The target is cytochrome c from a Gammaproteobacteria bacterium.

Target sequence: MRHTSRQFRHPRHLLAGLLAGACLTMPALASEGEIEYREHTMEAIGGHMQAAADILQQKVPHQSHLSLHVNSLVAMSGIVDTLWPESSKGGDSLDAVWENPEDFAGKIDAFQDAASELKAALDGGGNLGAAFQKVGQACKGCHDDYRAE

Starting binder sequence: DDDDFFNRLMNREDLIEMADILIEDNDDDEEVQELMEFAEQSGSGDPADLQKIFSLIMDIFRKWFQV

Here is the predicted structure of the unmutated complex.
């Protein structure tokens, strides 16, 4: 392939083709990207919960790491309500998420509140076991109503 | 201070309340049934028994975190 054919068509066909191709694929990638991002973010939350449980069960001697995992849960709870834009219907989420937005928001609020209470218990000497259970109940409460399978 | 960490986990009344919540929601689960049996046998607040009850509770809750 020699430069002469591309050189004569360069200003219009090459630039337009590249830009048009990128633009045409972005909406579909953004929709699937939102579903995948939501799933990865939920997995990250789950990973912090599992690691916190390992410490609380005394399977490992890393009590000083507990605050890192709890702080991470609080931080991530602050973005969870943004993970279900209208364009992201599907994945493991039931249509009920978008059909019952006030109830779904209540489930998210319960998780955010429980995560904050767990941090307060950690920092202020409250009951860590009870506070951690409340976070787990919030996970289950939302998943039972709004997650497929 | 590390002792305070574990004392906050080992309160018998709180652990029994946590177990009761799980039993109401999951009475058919084998792990919940094992928790019920152990909790009924454990009346004393023995630290080893409390730690086992807590560990069984956490094993059940870990299922709720899986995505």
């Amino acid at each position: 392939m020699r430069h002469t054919s591309r050189q004569f068509r360069h200003p219009r066909h090459l630039l337009a083709g590249l830009l048009a191709g990128a633009c045409l694929t972005m909406p579909a990638l953004a929709s699937e990207g939102e579903i995948e991002y939501r799933e990865h973010t939920m997995e990250a939350i789950g990973g912090h919960m599992q690691a916190a449980a390992d410490i609380l069960q005394q399977k490992v001697p890393h009590q000083s790491h507990l605050s890192l995992h709890v702080n991470s849960l609080v931080a991530m709870s602050g973005i969870v309500d943004t993970l279900w834009p209208e364009s992201s219907k599907g994945g493991d989420s039931l249509d009920a998420v978008w059909e019952n937005p006030e109830d779904f928001a209540g489930k998210i609020d319960a998780f955010q509140d429980a995560a904050s209470e767990l941090k307060a218990a950690l920092d202020g000497g409250g009951n860590l076991g009870a506070a951690f259970q409340k976070v787990g109940q919030a996970c289950k409460g939302c998943h039972d109503d709004y997650r497929a399978e | 201070d590390d002792d305070d960490f574990f004392n906050r986990l080992m309160n018998r009344e709180d652990l029994i309340e946590m177990a009761d919540i799980l039993i109401e929601d999951n009475d058919d689960d084998e792990e919940v049934q094992e928790l019920m049996e152990f909790a009924e046998q454990s009346g004393s607040g023995d630290p080893a028994d409390l730690q086992k009850i807590f560990s069984l509770i956490m094993d059940i809750f870990r299922k709720w975190f899986q995505v």

All structures and binding effects described here are computed predictions, and none has been measured.

The first mutant carries F54L, M58Q, D59E and R62Y in the binder's fourth helix. F54 packs on target L56 and M58 on target Q57 and F132, while D59 and R62 form salt bridges to target K59 and D54, respectively. The mutant ranks lower than the starting design. It has no reliable pose, so the loss cannot be traced to a particular contact.

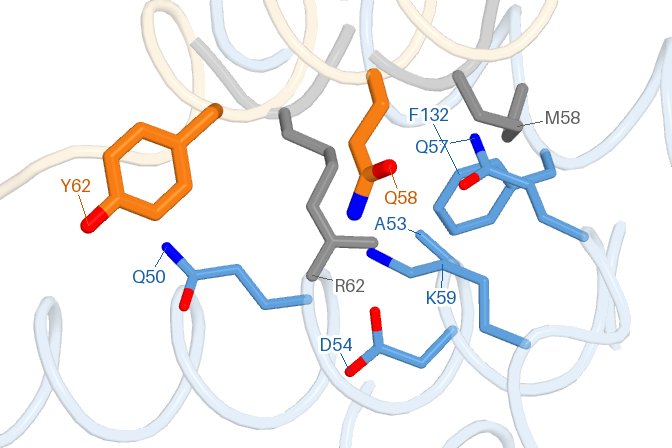
R62Y and M58Q near target Q50, D54, Q57 and F132, with old side chains in gray, new ones in orange and target residues in blue. Here and below, any dashes link polar atoms that lie close in one sampled model; only those that persist from model to model count as bonds in the text.

F5L and R62A alter opposite ends of the binder. F5, in the first helix, contacts target L56, Q63, L66 and L128, and R62 adds hydrogen bonds with target Q50 and Q57 to its salt bridge. Predicted affinity is essentially unchanged, and the starting design stays. L5 retains target Q63 and L66, while A62 makes no stable contact. The arginine thus seems dispensable here, perhaps because its proximity to the positive target K59 offsets its polar bonds.

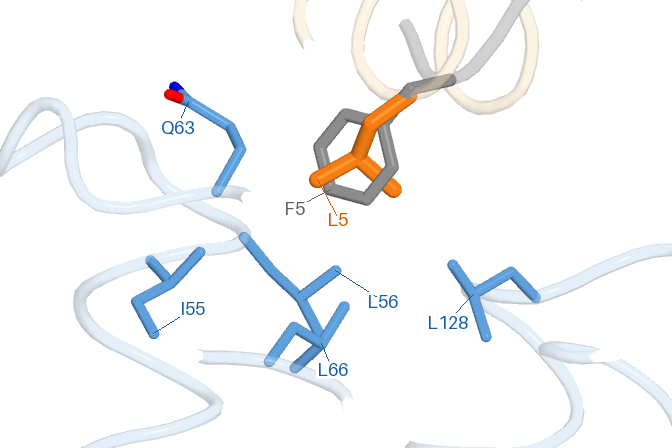
F5L beside target L56, Q63, L66 and L128.

The next mutant combines R8G and I21T. Binder R8 hydrogen-bonds to the backbone of target A121 and packs on G125 and L128; I21, in the second helix, only grazes target Q133 and Q137. The mutant ranks level with the start and is not kept. G8 and T21 touch the target only lightly, suggesting that neither original side chain contributes much at this stage.

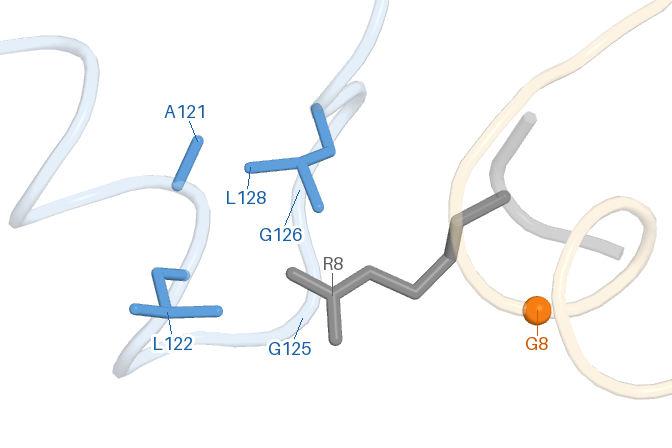
R8G near target A121, G125 and L128.

D2E lengthens an acidic binder residue that has no stable contact with the target. The calculation has no clear preference, so D2 remains. E2 just reaches target Q63, probably too lightly to matter.

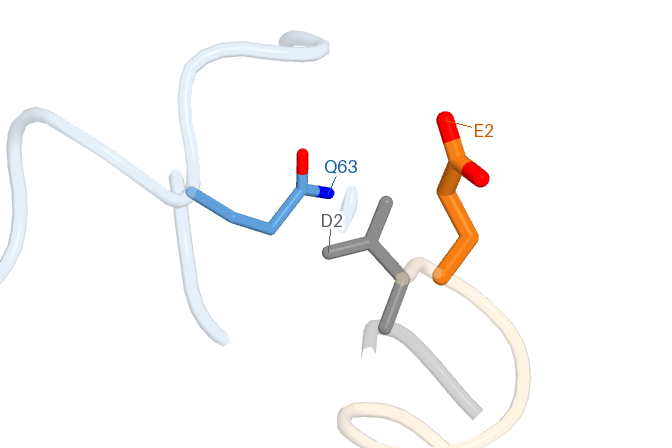
D2E near target Q63.

F6L, Q51R, F54Y and F65S are introduced together. Binder F6 packs on target Q58, which Q51 also brushes; F54 rests on target L56, and F65 on target M49, Q50 and F132. This mutant is a poorer predicted binder than the start. Its placement is uncertain, though exchanging a large ring for serine at position 65 would plausibly remove useful nonpolar surface.

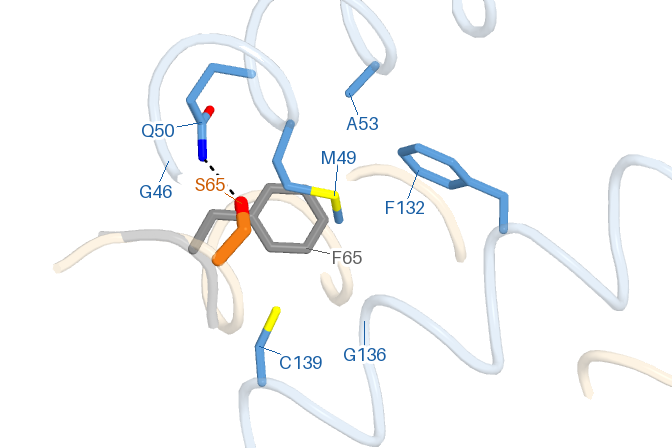
F65S with target M49, Q50 and F132.

D14Y replaces an aspartate in the binder's second helix that hydrogen-bonds to and packs on target N127. Predicted affinity increases, and this becomes the best design so far. Y14 packs on both G126 and N127 of the target loop and makes a backbone hydrogen bond with N127. Because glycine leaves the backbone exposed, a flat ring can likely cover this loop better than a short, charged side chain. Elsewhere, binder D25 gains a hydrogen bond to target Q137, and R8 loses its bond to target A121.

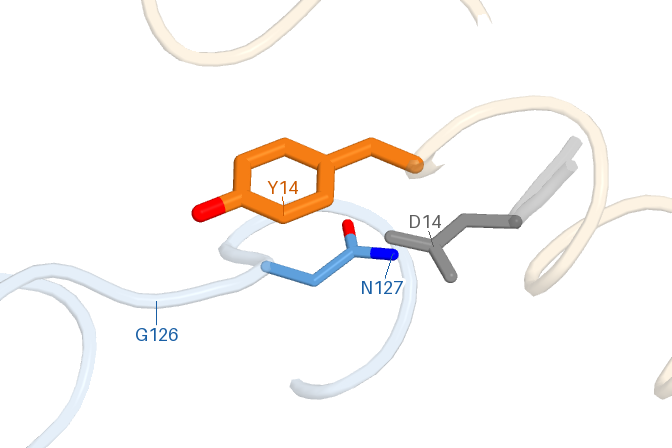
D14Y at target G126 and N127.

D2E is then applied to the Y14 design, in which binder D2 packs on target Q63. The ranking hardly moves, and the mutation is dropped. E2 makes the same contact with the same charge, so the extra length apparently adds little.

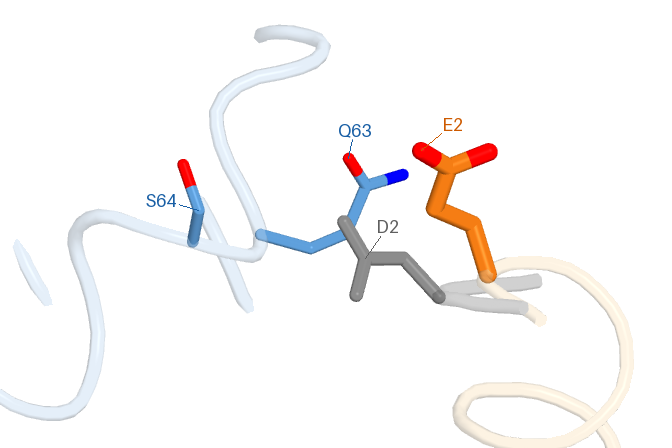
D2E beside target Q63 and S64.

Another mutant combines F6V, I21Y, R62F and F65H. Binder F6 now packs on target L56 and Q63, and I21 on target A130, Q133 and Q137; R62 pairs with target D54, and F65 covers target M49, Q50 and F132. The calculation strongly disfavors the combination relative to the Y14 design. No dependable pose emerges to show which mutation is responsible.

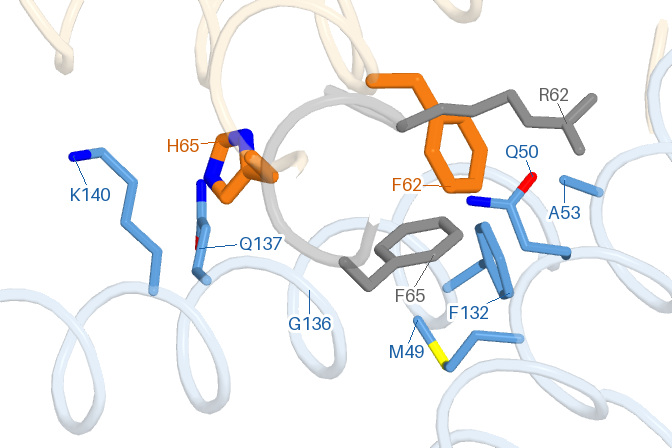
R62F and F65H near target M49, Q50, A53 and F132.

F54V and F65L swap two binder rings for aliphatic side chains. F54 contacts target L56 and Q57, and F65 contacts target M49, Q50 and F132. The mutant is expected to be a weaker binder than the Y14 design. V54 scarcely reaches target L56, and L65 keeps M49 and Q50 but loses F132. Hydrophobic character alone seems insufficient when the side chains are smaller.

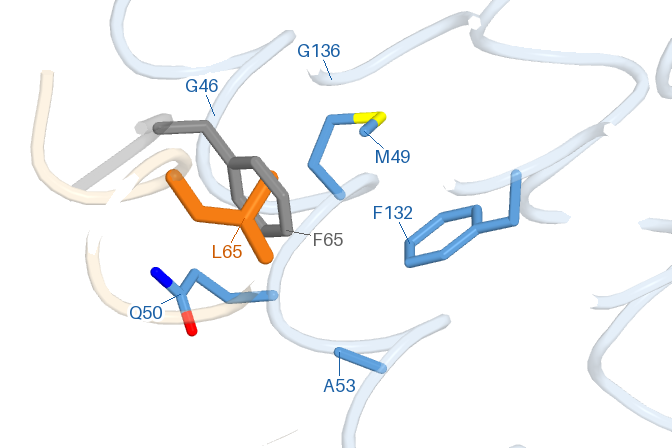
F65L with target M49, Q50 and F132.

F54R and S55V change neighboring binder residues, of which F54 packs on target L56 and Q57 and S55 hydrogen-bonds to Q57. Predicted affinity decreases. R54 only skims target L56, Q57 and Q58, and V55 keeps just the backbone hydrogen bond. A flexible, charged side chain is probably a poor cover for leucine, although losing the serine hydroxyl may also contribute.

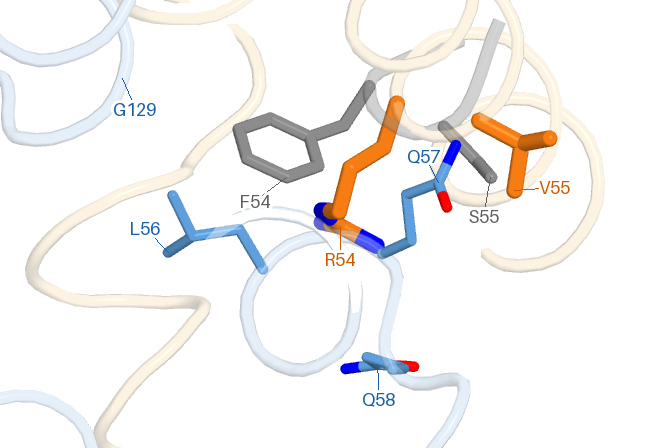
F54R and S55V beside target L56, Q57 and Q58.

The following mutant carries Y14I, I21V, L22V and D59M. Binder Y14 lies on target G126 and N127, I21 packs on target A130, Q133 and Q137, L22 grazes target Q133, and D59 hydrogen-bonds to target Q57. It ranks lower than the Y14 design. I14 touches target N127 and G129 but not G126, V21 loses target A130, and V22 and M59 have no lasting contacts. Thinner packing along the binder's second helix is a likely cause.

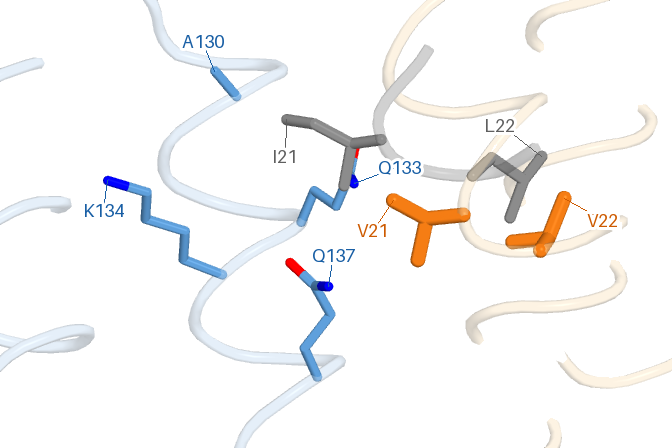
I21V and L22V near target A130, Q133 and Q137.

D2W, F6L, D25S and I57V are tested as a group. Binder D2 and F6 both touch target Q63, with F6 also on L56; D25 hydrogen-bonds to target Q137, and I57 brushes target Q133. The result is a much poorer predicted binder. W2 packs on target I55 and Q63, but L6 trades its contacts for Q58, S25 loses the hydrogen bond, and V57 loses touch. Binder Y14 also slips from target G126, suggesting a disturbance that spreads beyond the mutated sites.

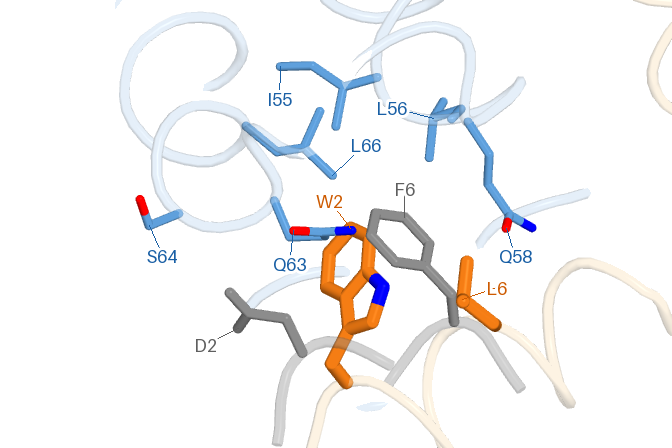
D2W and F6L near target I55, L56, Q58 and Q63.

D2L, I21S, F61Y and R62H span three binder helices. D2 touches target Q63, I21 target A130, Q133 and Q137, and F61 target F132 and Q133, while R62 bonds to target Q50, D54 and Q57. This mutant ranks far below the Y14 design. The prediction yields no trustworthy arrangement of the complex, leaving the cause unresolved.

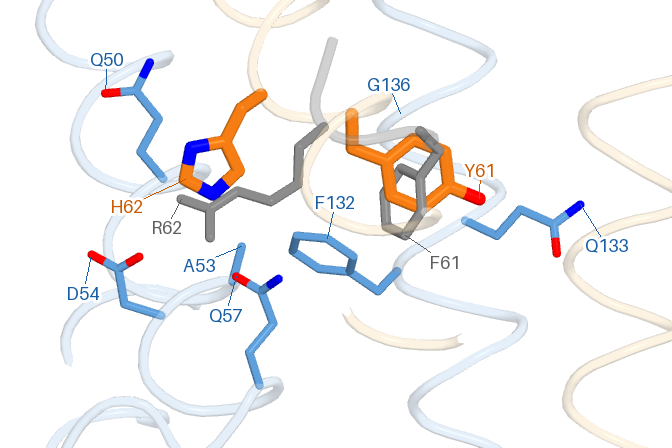
R62H and F61Y near target D54, Q57, F132 and Q133.

F6L and F65G remove the binder rings that pack on target L56 and Q63 and on target M49, Q50 and F132, respectively. The pair is disfavored by the calculation, and the Y14 design remains the best so far. L6 makes only glancing contact with target Q58, and G65 with target G46, M49 and Q50. Reduced nonpolar packing at either site could explain the decline.

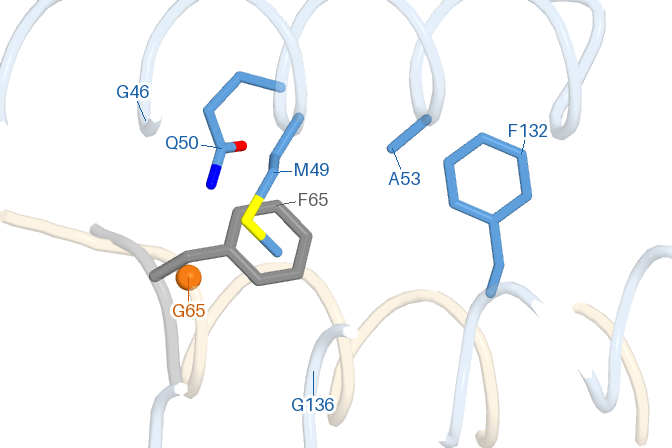
F65G with target G46, M49, Q50 and F132.

The next combination is N7S, I21L, F38M and Q51K. Binder N7 and F38 make no stable target contact, I21 packs on target A130, Q133 and Q137, and Q51 grazes target Q58. The mutant is expected to be a stronger binder, and all four mutations are carried forward. L21 packs on target A130, Q133 and K134 and makes a backbone hydrogen bond with Q137, while K51 packs on target Q58. S7 and M38 still do not engage the target. Leucine may fit the target helix better, and it suits a helical backbone, but its contribution is not isolated.

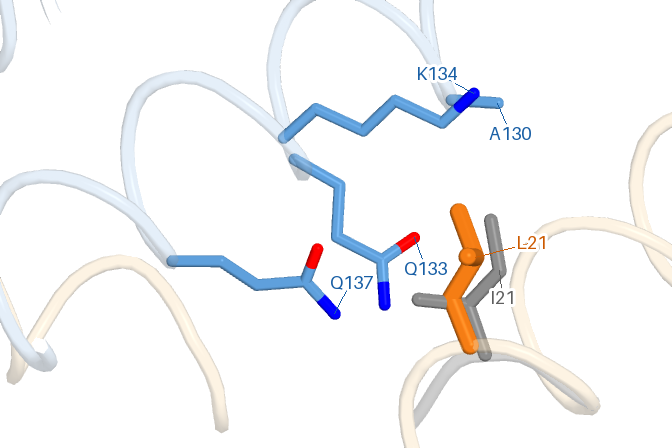
I21L against target A130, Q133, K134 and Q137.

On this background, F6L, Y14Q, L21T and S55N are combined. Binder F6 contacts target L56 and Q58, Y14 target G126 and N127, and L21 target A130, Q133 and K134; S55 hydrogen-bonds to target Q57. Predicted affinity decreases sharply. Q14 hydrogen-bonds to target N127 and N55 stays on target Q57, but L6 and T21 are left with marginal contacts, and binder E17 loses target N127 and A130. Threonine at 21 was tolerated in the starting design, so the drop may reflect the combined loss of packing that has since developed along this helix and of the F6 ring.

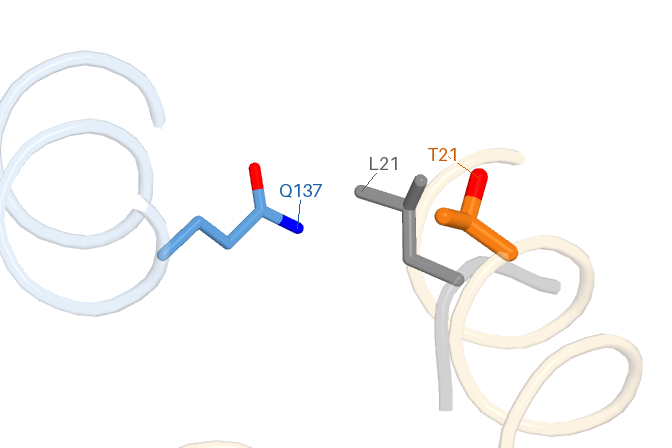
L21T near target Q137, with the old binder superimposed on the new pose.

F54Y and F65Y each add a hydroxyl to a binder ring. F54 packs on target L56 and G129, and F65 on target M49, Q50, F132 and G136. The mutant ranks higher and becomes the best design so far. Y54 keeps its packing on target L56 and adds a hydrogen bond to that residue's backbone. Y65 shifts to target G136, Q137 and K140, and binder F61 also gains G136. Tyrosine likely suits these partly polar surfaces by pairing a broad ring with a polar tip, although neither mutation is tested alone. F54Y also appeared in a lower-ranked mutant, but there it accompanied the loss of the rings at 6 and 65.

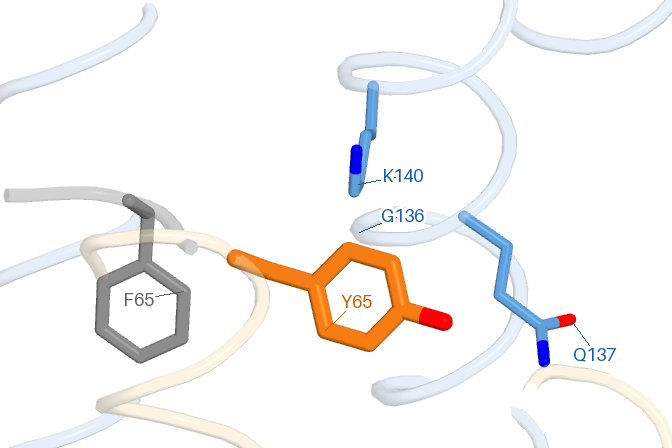
F65Y at target G136, Q137 and K140, with the old binder superimposed on the new pose.

A further mutant carries F5I, Y14N, R62F and Y65H. Binder F5 contacts target L56, Q63, L66 and L128, and Y14 target G126 and N127; R62 bonds to target D54 and Q57, and Y65 lies on target G136, Q137 and K140. It is expected to be a much weaker binder and is discarded. I5 loses target L56, N14 loses G126 and H65 loses Q137, while F62 exchanges polar bonds for packing on target A53, Q57 and F132. The new packing apparently cannot offset the combined losses.

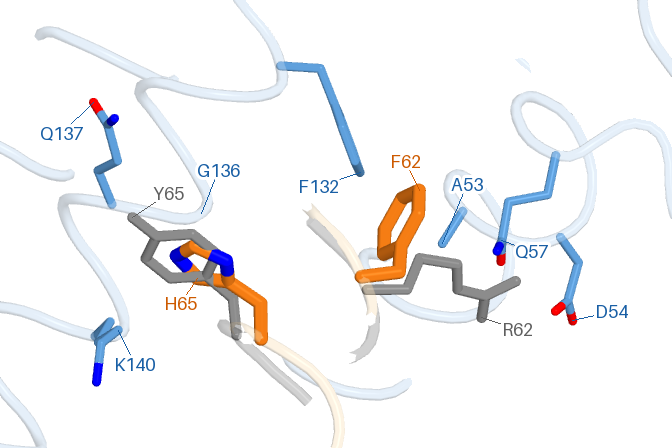
R62F and Y65H near target A53, D54, Q57, F132, G136 and K140.

The best design overall carries N7S, D14Y, I21L, F38M, Q51K, F54Y and F65Y. It ranks far higher than the start, and its interface is predicted with confidence.

Final binder sequence: DDDDFFSRLMNREYLIEMADLLIEDNDDDEEVQELMEMAEQSGSGDPADLKKIYSLIMDIFRKWYQV

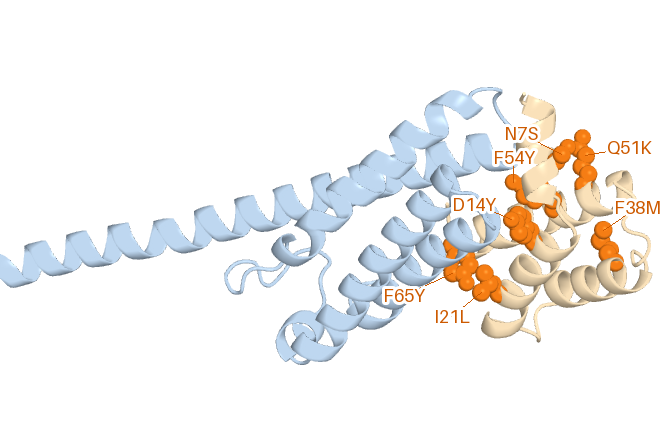
The final complex, with the target in pale blue, the binder in pale orange and side chains that differ from the start as orange spheres.

Against this target, the predictions favor large nonpolar and aromatic side chains spread over three binder helices. In the first, F5, F6 and L9 cover the patch formed by target L56, Q63, L66 and L128. In the second, the clearest preference is for tyrosine at 14, over target G126 and N127. Binder M18 and a leucine at 21 continue the packing along target G129, A130, Q133 and K134, flanked by hydrogen bonds from E17 to target N127 and from D25 to target Q137.

In the fourth helix, the predictions favor the tyrosine pair, with Y54 on target L56 and Y65 on target G136, Q137 and K140. Between them, binder M58 packs on target L56 and Q57 and F61 on target F132, Q133 and G136, while D59 and R62 supply polar bonds to target Q57 and, for R62, D54.

The calculation disfavors mutants that give up the phenylalanine or tyrosine at binder positions 6, 14, 54 or 65 for other side chains, or that place a ring at 62, although these trends come from combined mutations. It is largely indifferent to glutamate at 2 and, in the starting design, tolerates glycine at 8, leucine at 5 and alanine at 62.